# Nanobody mutations against a putative SnoaL-like enzyme

The target is a putative SnoaL-like aldol condensation-catalyzing enzyme from Actinomycetes.

Target sequence: MTGTDPTQDDQAKRNTEIVLTAMRELFGQKDLTAIDRYWAEPYVQHSPQMPNGLSTLRSVVPGLEGFSWEPQRTAAQGDLVFRHSIVHGWAPNPVAIVDIFRLENGRIVEHWDVVQDIVAADASANGNPMV

Starting nanobody and first reference, numbered sequentially: EVQLQASGGGLVQPGGSLRLSCAASGITISDFGMSWYRQAPGKQREVVATIFSPGITVYQDSVEGRFTISRDMAKNTVYLQMNSLKPEDTAVYFCNAFDIANPALDYWGQGTQVTVSS

Predicted structure:
């Protein structure tokens, strides 16, 4: 061990695997049964235009056209999982999103996000991609 | 110069229907997400329905199956079809246009009153 609490490290690893699997099955495969396996009510939403509750996920998936989602980086601490991604088909332009999930008992129960329009590397002051 | 004009509110009996309209000028609604919010007296404003710019719709649990958000691009107008109305739906309803990646582009209409008499 690297001096961290082994129980919390194992939880963080399990929670990360759950989030990545849940997002792949629900949004990548459009499998609505993933909601019953990986999420639980009450589902608390902090994205300002999204109501609370799992019904919002059932509404979103059928509307996904031209949607693509590519995770770039993940991090986890305690019961939180952070996922940094490039997303197409959610806004008029591609966006960088950081999604933050809280899990209880292996189920996703809370969500925040930060969303920013992507600026191409050749339009950036530093020449690097934003994600 | 951006204006969102909400209309279609009124008094209706429980079980009745209303259709709210939100006519936009100064923006093209296909470039924005559009939401309907409501605020009952003494309560916080809450989102009722949202249609994101690509057309994805989401609903508050209490209205799902009863309310439908839709857009008419030719009229630059967003609608909220409200069916099976209940007294708890009584509120002032507001339309909102937003850009999820640019919070400075956040526009609100004046409210329209919906009253469902018990």
């Amino acid at each position: 061990m690297t001096g961290t609490d082994p129980t919390q490290d194992d939880q963080a690893k399990r929670n990360t695997e759950i989030v990545l699997t849940a997002m792949r099955e629900l949004f990548g495969q459009k499998d609505l049964t993933a909601i019953d396996r990986y999420w639980a009510e009450p589902y608390v939403q902090h994205s300002p235009q999204m109501p609370n509750g799992l019904s919002t996920l059932r509404s979103v998936v059928p509307g996904l056209e031209g949607f693509s989602w590519e995770p770039q980086r993940t991090a986890a601490q305690g019961d939180l999982v952070f996922r940094h991604s490039i997303v197409h088909g959610w806004a008029p332009n591609p966006v960088a999103i950081v999604d933050i999930f809280r899990l209880e008992n292996g189920r996703i129960v809370e969500h925040w996000d930060v969303v920013q329009d992507i600026v191409a590397a050749d339009a950036s002051a530093n020449g690097n991609p934003m994600v | 110069e951006v204006q969102l004009q909400a209309s279609g509110g009124g008094l209706v009996q429980p079980g009745g229907s209303l259709r709210l309209s939100c006519a936009a000028s100064g923006i093209t609604i296909s470039d924005f997400g559009m939401s309907w919010y409501r605020q009952a007296p003494g309560k916080q404003r809450e989102v009722v329905a949202t249609i994101f710019s690509p057309g994805i719709t989401v609903y508050q649990d209490s209205v799902e199956g009863r309310f439908t958000i839709s857009r008419d691009m030719a009229k630059n107008t967003v609608y909220l079809q409200m069916n099976s109305l209940k007294p708890e739906d009584t509120a002032v309803y507001f339309c909102n246009a937003f850009d999820i990646a640019n919070p400075a582009l956040d526009y609100w209409g004046q409210g329209t009153q919906v009253t469902v008499s018990s």

All structures and binding changes here are computational predictions, unconfirmed by measurement.

## 1. Y59I

Nanobody Tyr59, in CDR2, only grazes target Pro51, Ser55, Thr56 and Ser59. Isoleucine is predicted to leave binding essentially unchanged, so the reference stands. Ile59 hydrogen-bonds through its backbone to target Ser55 and Ser59, and nearby binder residues add contacts without net benefit. The aromatic ring seems dispensable.

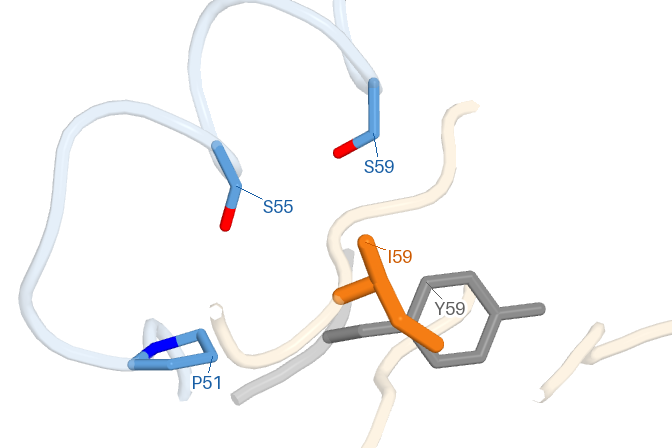
Y59I beside target Pro51, Ser55 and Ser59, with the old side chain gray, the new one orange and target residues blue. These views use one predicted model apiece and draw its polar contacts as dashes; the discussion ignores those that don't recur across predictions.

## 2. F52I + I56R

In CDR2, Phe52 packs against target Gln49, Met50 and Trp90, and Ile56 against Val60, Gly63, Leu64 and Trp90. The pair is predicted to impair binding severely and is dropped. No reliable pose emerges. Removing a ring and putting a charge on a hydrophobic patch could each be costly, but their effects cannot be separated.

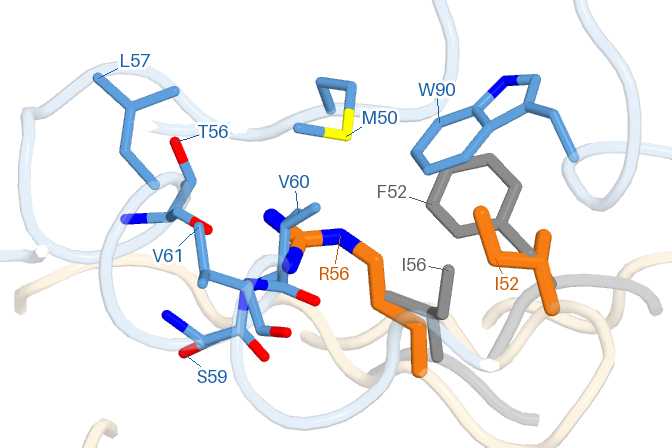
F52I + I56R overlaid on the reference pose, with target Met50, Val60 and Trp90.

## 3. I56G

This variant removes the Ile56 side chain that covers target Val60, Gly63, Leu64 and Trp90. A large impairment of binding is predicted, and isoleucine stays. The model cannot place the nanobody with confidence. Together with the arginine variant, this suggests that the patch needs nonpolar bulk.

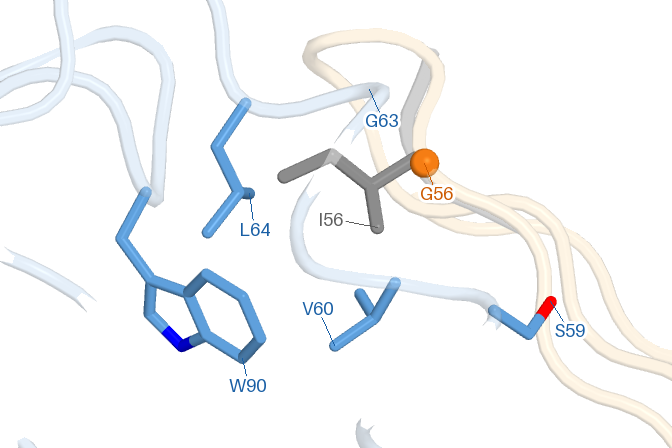
I56G near target Val60, Gly63, Leu64 and Trp90.

## 4. S35K

Ser35, at the end of CDR1, lightly touches target Gln49. Lysine is predicted to impair binding sharply and is not kept. The pose becomes uncertain, possibly because a long, charged side chain cannot fit where Gln49 meets the nanobody.

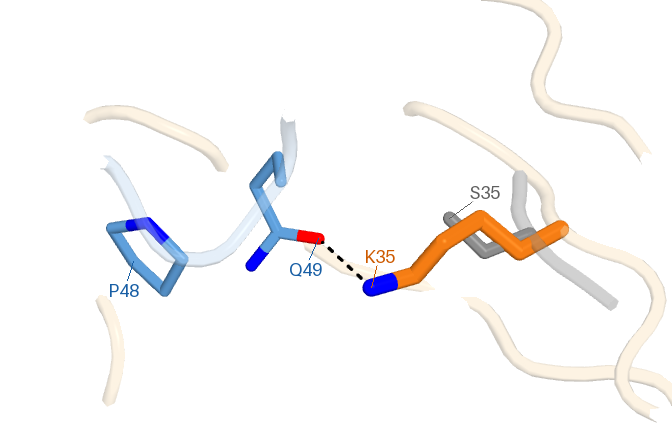
S35K beside target Pro48 and Gln49.

## 5. G33N

Gly33 in CDR1 has no consistent contact with the target. Asparagine is predicted to improve binding, and the variant becomes the reference.

Asn33 just reaches target Gln49, and binder Phe98 gains packing on Pro48. Binder Ile56 and Gln60 lose contact with Trp90 and Pro51, respectively, while Asp61 no longer sits near the like-charged target Glu41. A small amide plausibly suits Gln49, though the benefit may come from these wider shifts.

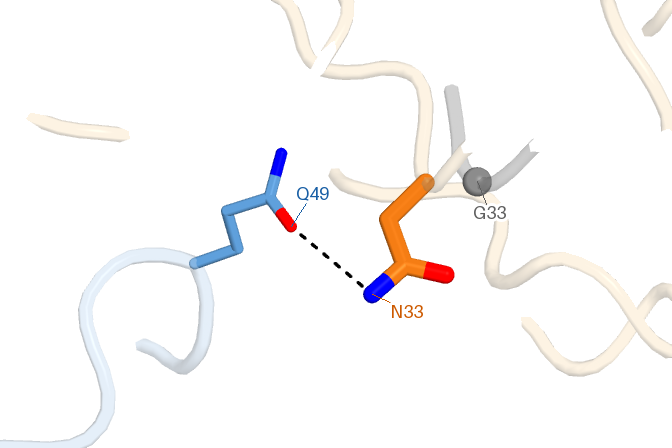
G33N next to target Gln49.

## 6. P54I

Pro54 in CDR2 rests on target Trp90. The prediction for isoleucine is greatly impaired binding, so proline remains. Ile54 still touches Trp90 and adds Ala91; elsewhere, one like-charge pairing appears, another disappears and a hydrogen bond forms. These contacts do not explain the loss. Proline's constrained backbone may help shape the loop.

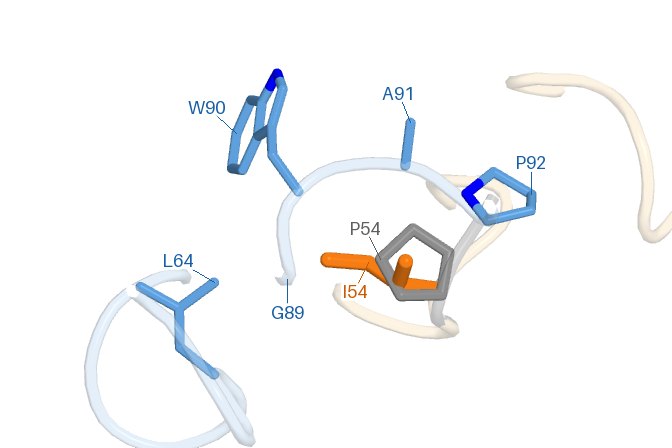
P54I with target Trp90, Ala91 and Pro92.

## 7. M34S

Met34 in CDR1 makes only marginal contact with target Gln49. Serine is predicted to impair binding and is set aside. The faint contact persists, offering no explanation. This position usually faces a nanobody's core, so a small polar residue may support the loop less well.

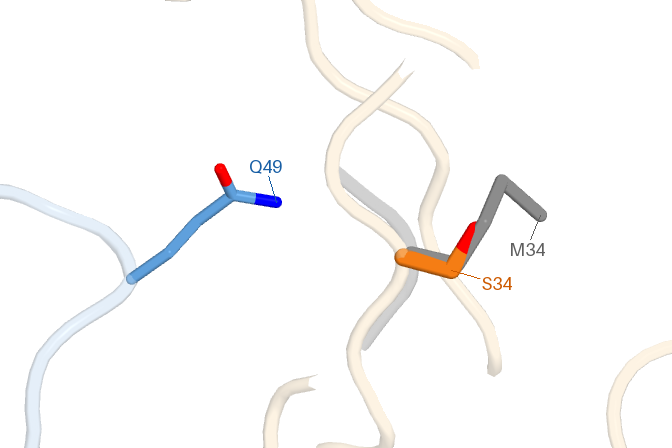
M34S near target Gln49.

## 8. D31W + N33M

Two CDR1 residues change: Asp31, which brushes target Pro92, and Asn33, which brushes Gln49. Together the mutations are predicted to impair binding heavily, and neither is retained. There is no dependable pose to inspect. Crowding by the larger side chains or loss of the amide could be responsible, but neither mutation is tested alone.

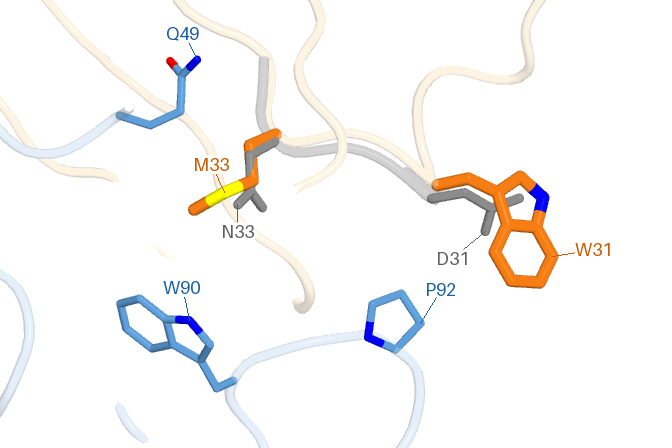
D31W + N33M with target Gln49, Trp90 and Pro92.

## 9. A101N

Ala101 in CDR3 lies against target Val115, Gln116 and Asp117. With asparagine, predicted binding is strongly impaired, and the reference is unchanged. The complex cannot be modelled confidently. The loop may run too close to the target here to admit a larger side chain.

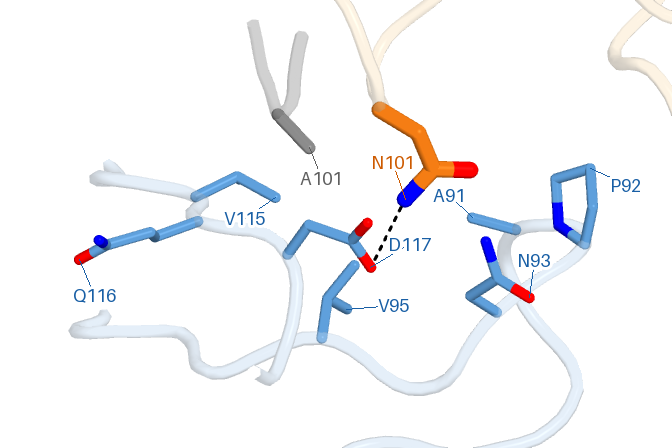
A101N beside target Val115, Gln116 and Asp117.

## 10. F98L

Phe98 in CDR3 contacts target Pro48 and Gln49. Leucine is predicted to improve binding and joins Asn33 in the new reference. It packs against the same two residues, so the contacts alone do not account for the gain. A smaller aliphatic side chain may fit this loop more comfortably than a flat ring.

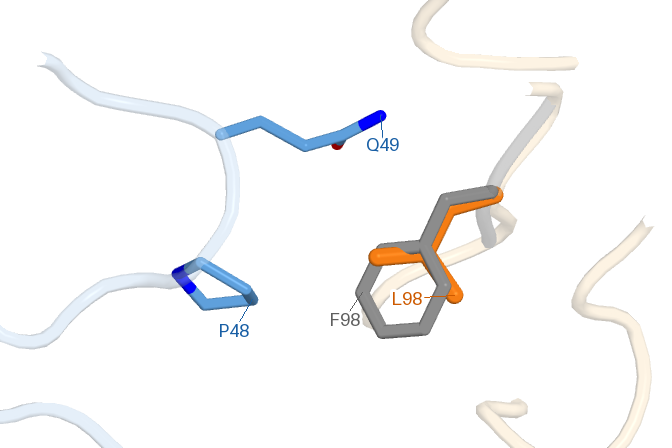
F98L against target Pro48 and Gln49.

## 11. I100Y + A101G

In the reference CDR3, Ile100 packs against target Pro48 and Val115, and Ala101 against Gln116 and Asp117. Improved binding is predicted for the pair, and both mutations carry forward.

Tyr100 spans target Trp90, Val95 and Val115, while Gly101 forms a backbone-to-backbone hydrogen bond with Asp117. The ring probably covers this hydrophobic surface well, and glycine may let the main chain approach, consistent with the asparagine result at 101. Neither mutation can be credited individually.

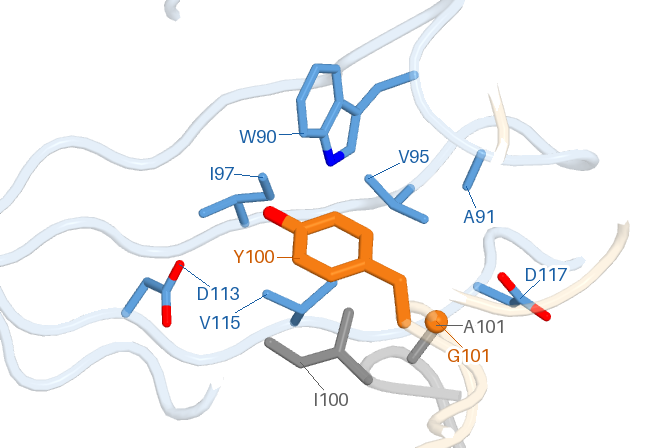
I100Y + A101G with target Trp90, Val95, Val115 and Asp117.

## 12. P54I

Pro54, still against target Trp90, is now replaced in the reference with the revised CDR3. Isoleucine is predicted to impair binding, less severely than before, and is again discarded. Ile54 contacts Trp90 and Ala91, and binder Ser53 gains packing on Pro92. The added contact apparently cannot make up for losing proline.

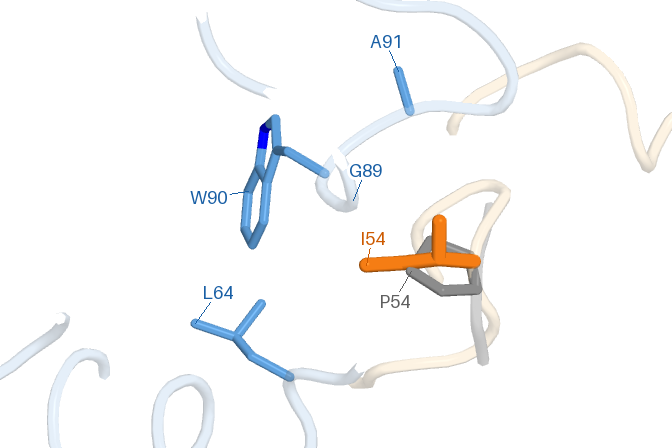
P54I near target Leu64, Trp90 and Ala91.

## 13. P54I + N102G

This variant replaces Pro54, on target Trp90, along with CDR3 Asn102, which has no stable target contact. The combination is predicted to impair binding greatly and is not adopted.

Ile54 again touches Trp90 and Ala91, and Gly102 skims Asp117, but binder Tyr100 loses Trp90. Since P54I alone costs less on this reference, N102G appears to add to the penalty. Consecutive glycines may leave CDR3 too flexible to position the tyrosine.

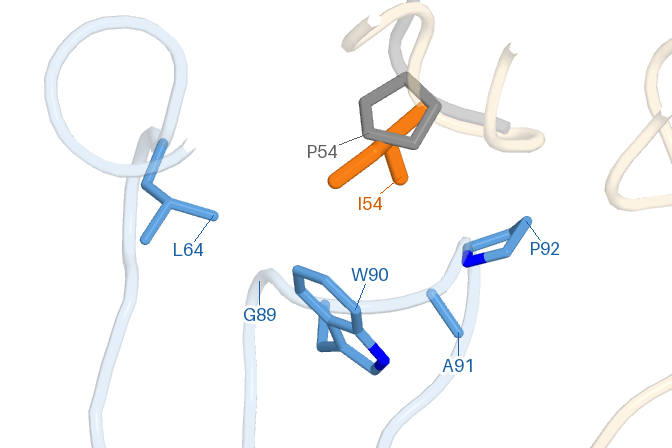
P54I with target Gly89, Trp90, Ala91 and Pro92.

## 14. S53E

Ser53 in CDR2 sits in light contact with target Trp90 and Pro92. Glutamate is predicted to impair binding by a wide margin, so serine stays. Glu53 packs against Pro92, where its carboxylate may be partly shielded from water without a compensating partner.

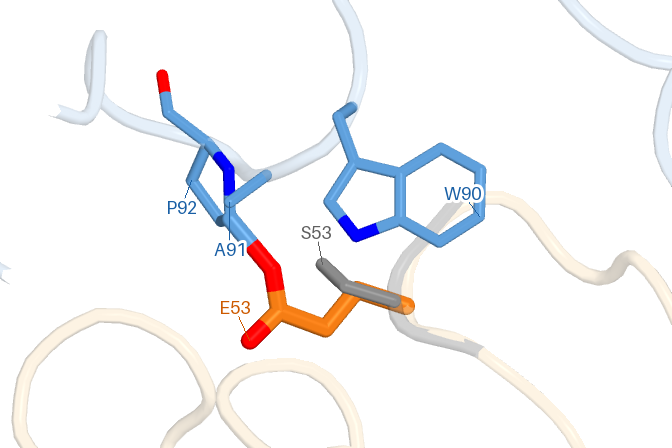
S53E beside target Trp90, Ala91 and Pro92.

## 15. A104S

Ala104 in CDR3 makes no lasting target contact. Serine has no appreciable effect on predicted binding, and the reference is retained. Ser104 also stays clear of the target, which likely makes the added hydroxyl inconsequential.

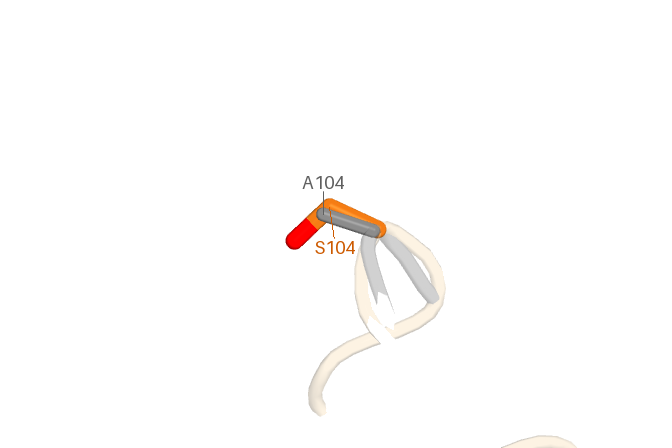
A104S, with no target residue close enough to be drawn.

## The final design

The best design is variant 11, carrying G33N + F98L + I100Y + A101G. It is predicted to bind far better than the starting nanobody, with a confidently modelled interface.

Final sequence: EVQLQASGGGLVQPGGSLRLSCAASGITISDFNMSWYRQAPGKQREVVATIFSPGITVYQDSVEGRFTISRDMAKNTVYLQMNSLKPEDTAVYFCNALDYGNPALDYWGQGTQVTVSS

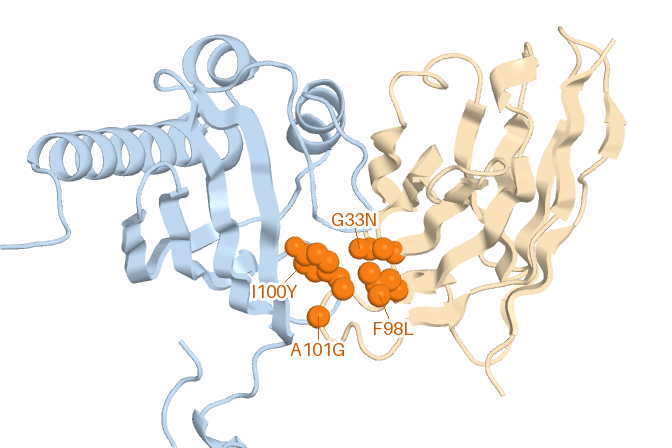
The final complex, with the target pale blue, the nanobody pale orange and side chains that differ from the start as orange spheres.

## What this target wants

The predictions favor compact polar side chains around target Gln49. In the final model, binder Asn33, Ser35 and Asn96 hydrogen-bond to it, while Thr50 and Tyr37 bond to the backbones of Gln49 and Pro48, respectively. Alongside them, leucine is preferred to phenylalanine at binder position 98.

Hydrophobic packing carries much of the rest. Binder Phe52, Pro54, Ile56 and Tyr100 surround target Trp90, with Ile56 also covering Val60 and Leu64, and Tyr100 reaching Val95 and Val115. Binder Val47 and Val58 flank target Pro51. Tyr100 is favored together with Gly101, whose backbone bonds to target Asp117.

The predictions argue against long, charged side chains at binder positions 35 and 53, a larger residue at 101, and stripping away Ile56. They also favor keeping Met34, Pro54 and probably Asn102, which may hold the loops in shape. Positions 59 and 104 tolerate the substitutions tried but gain nothing from them.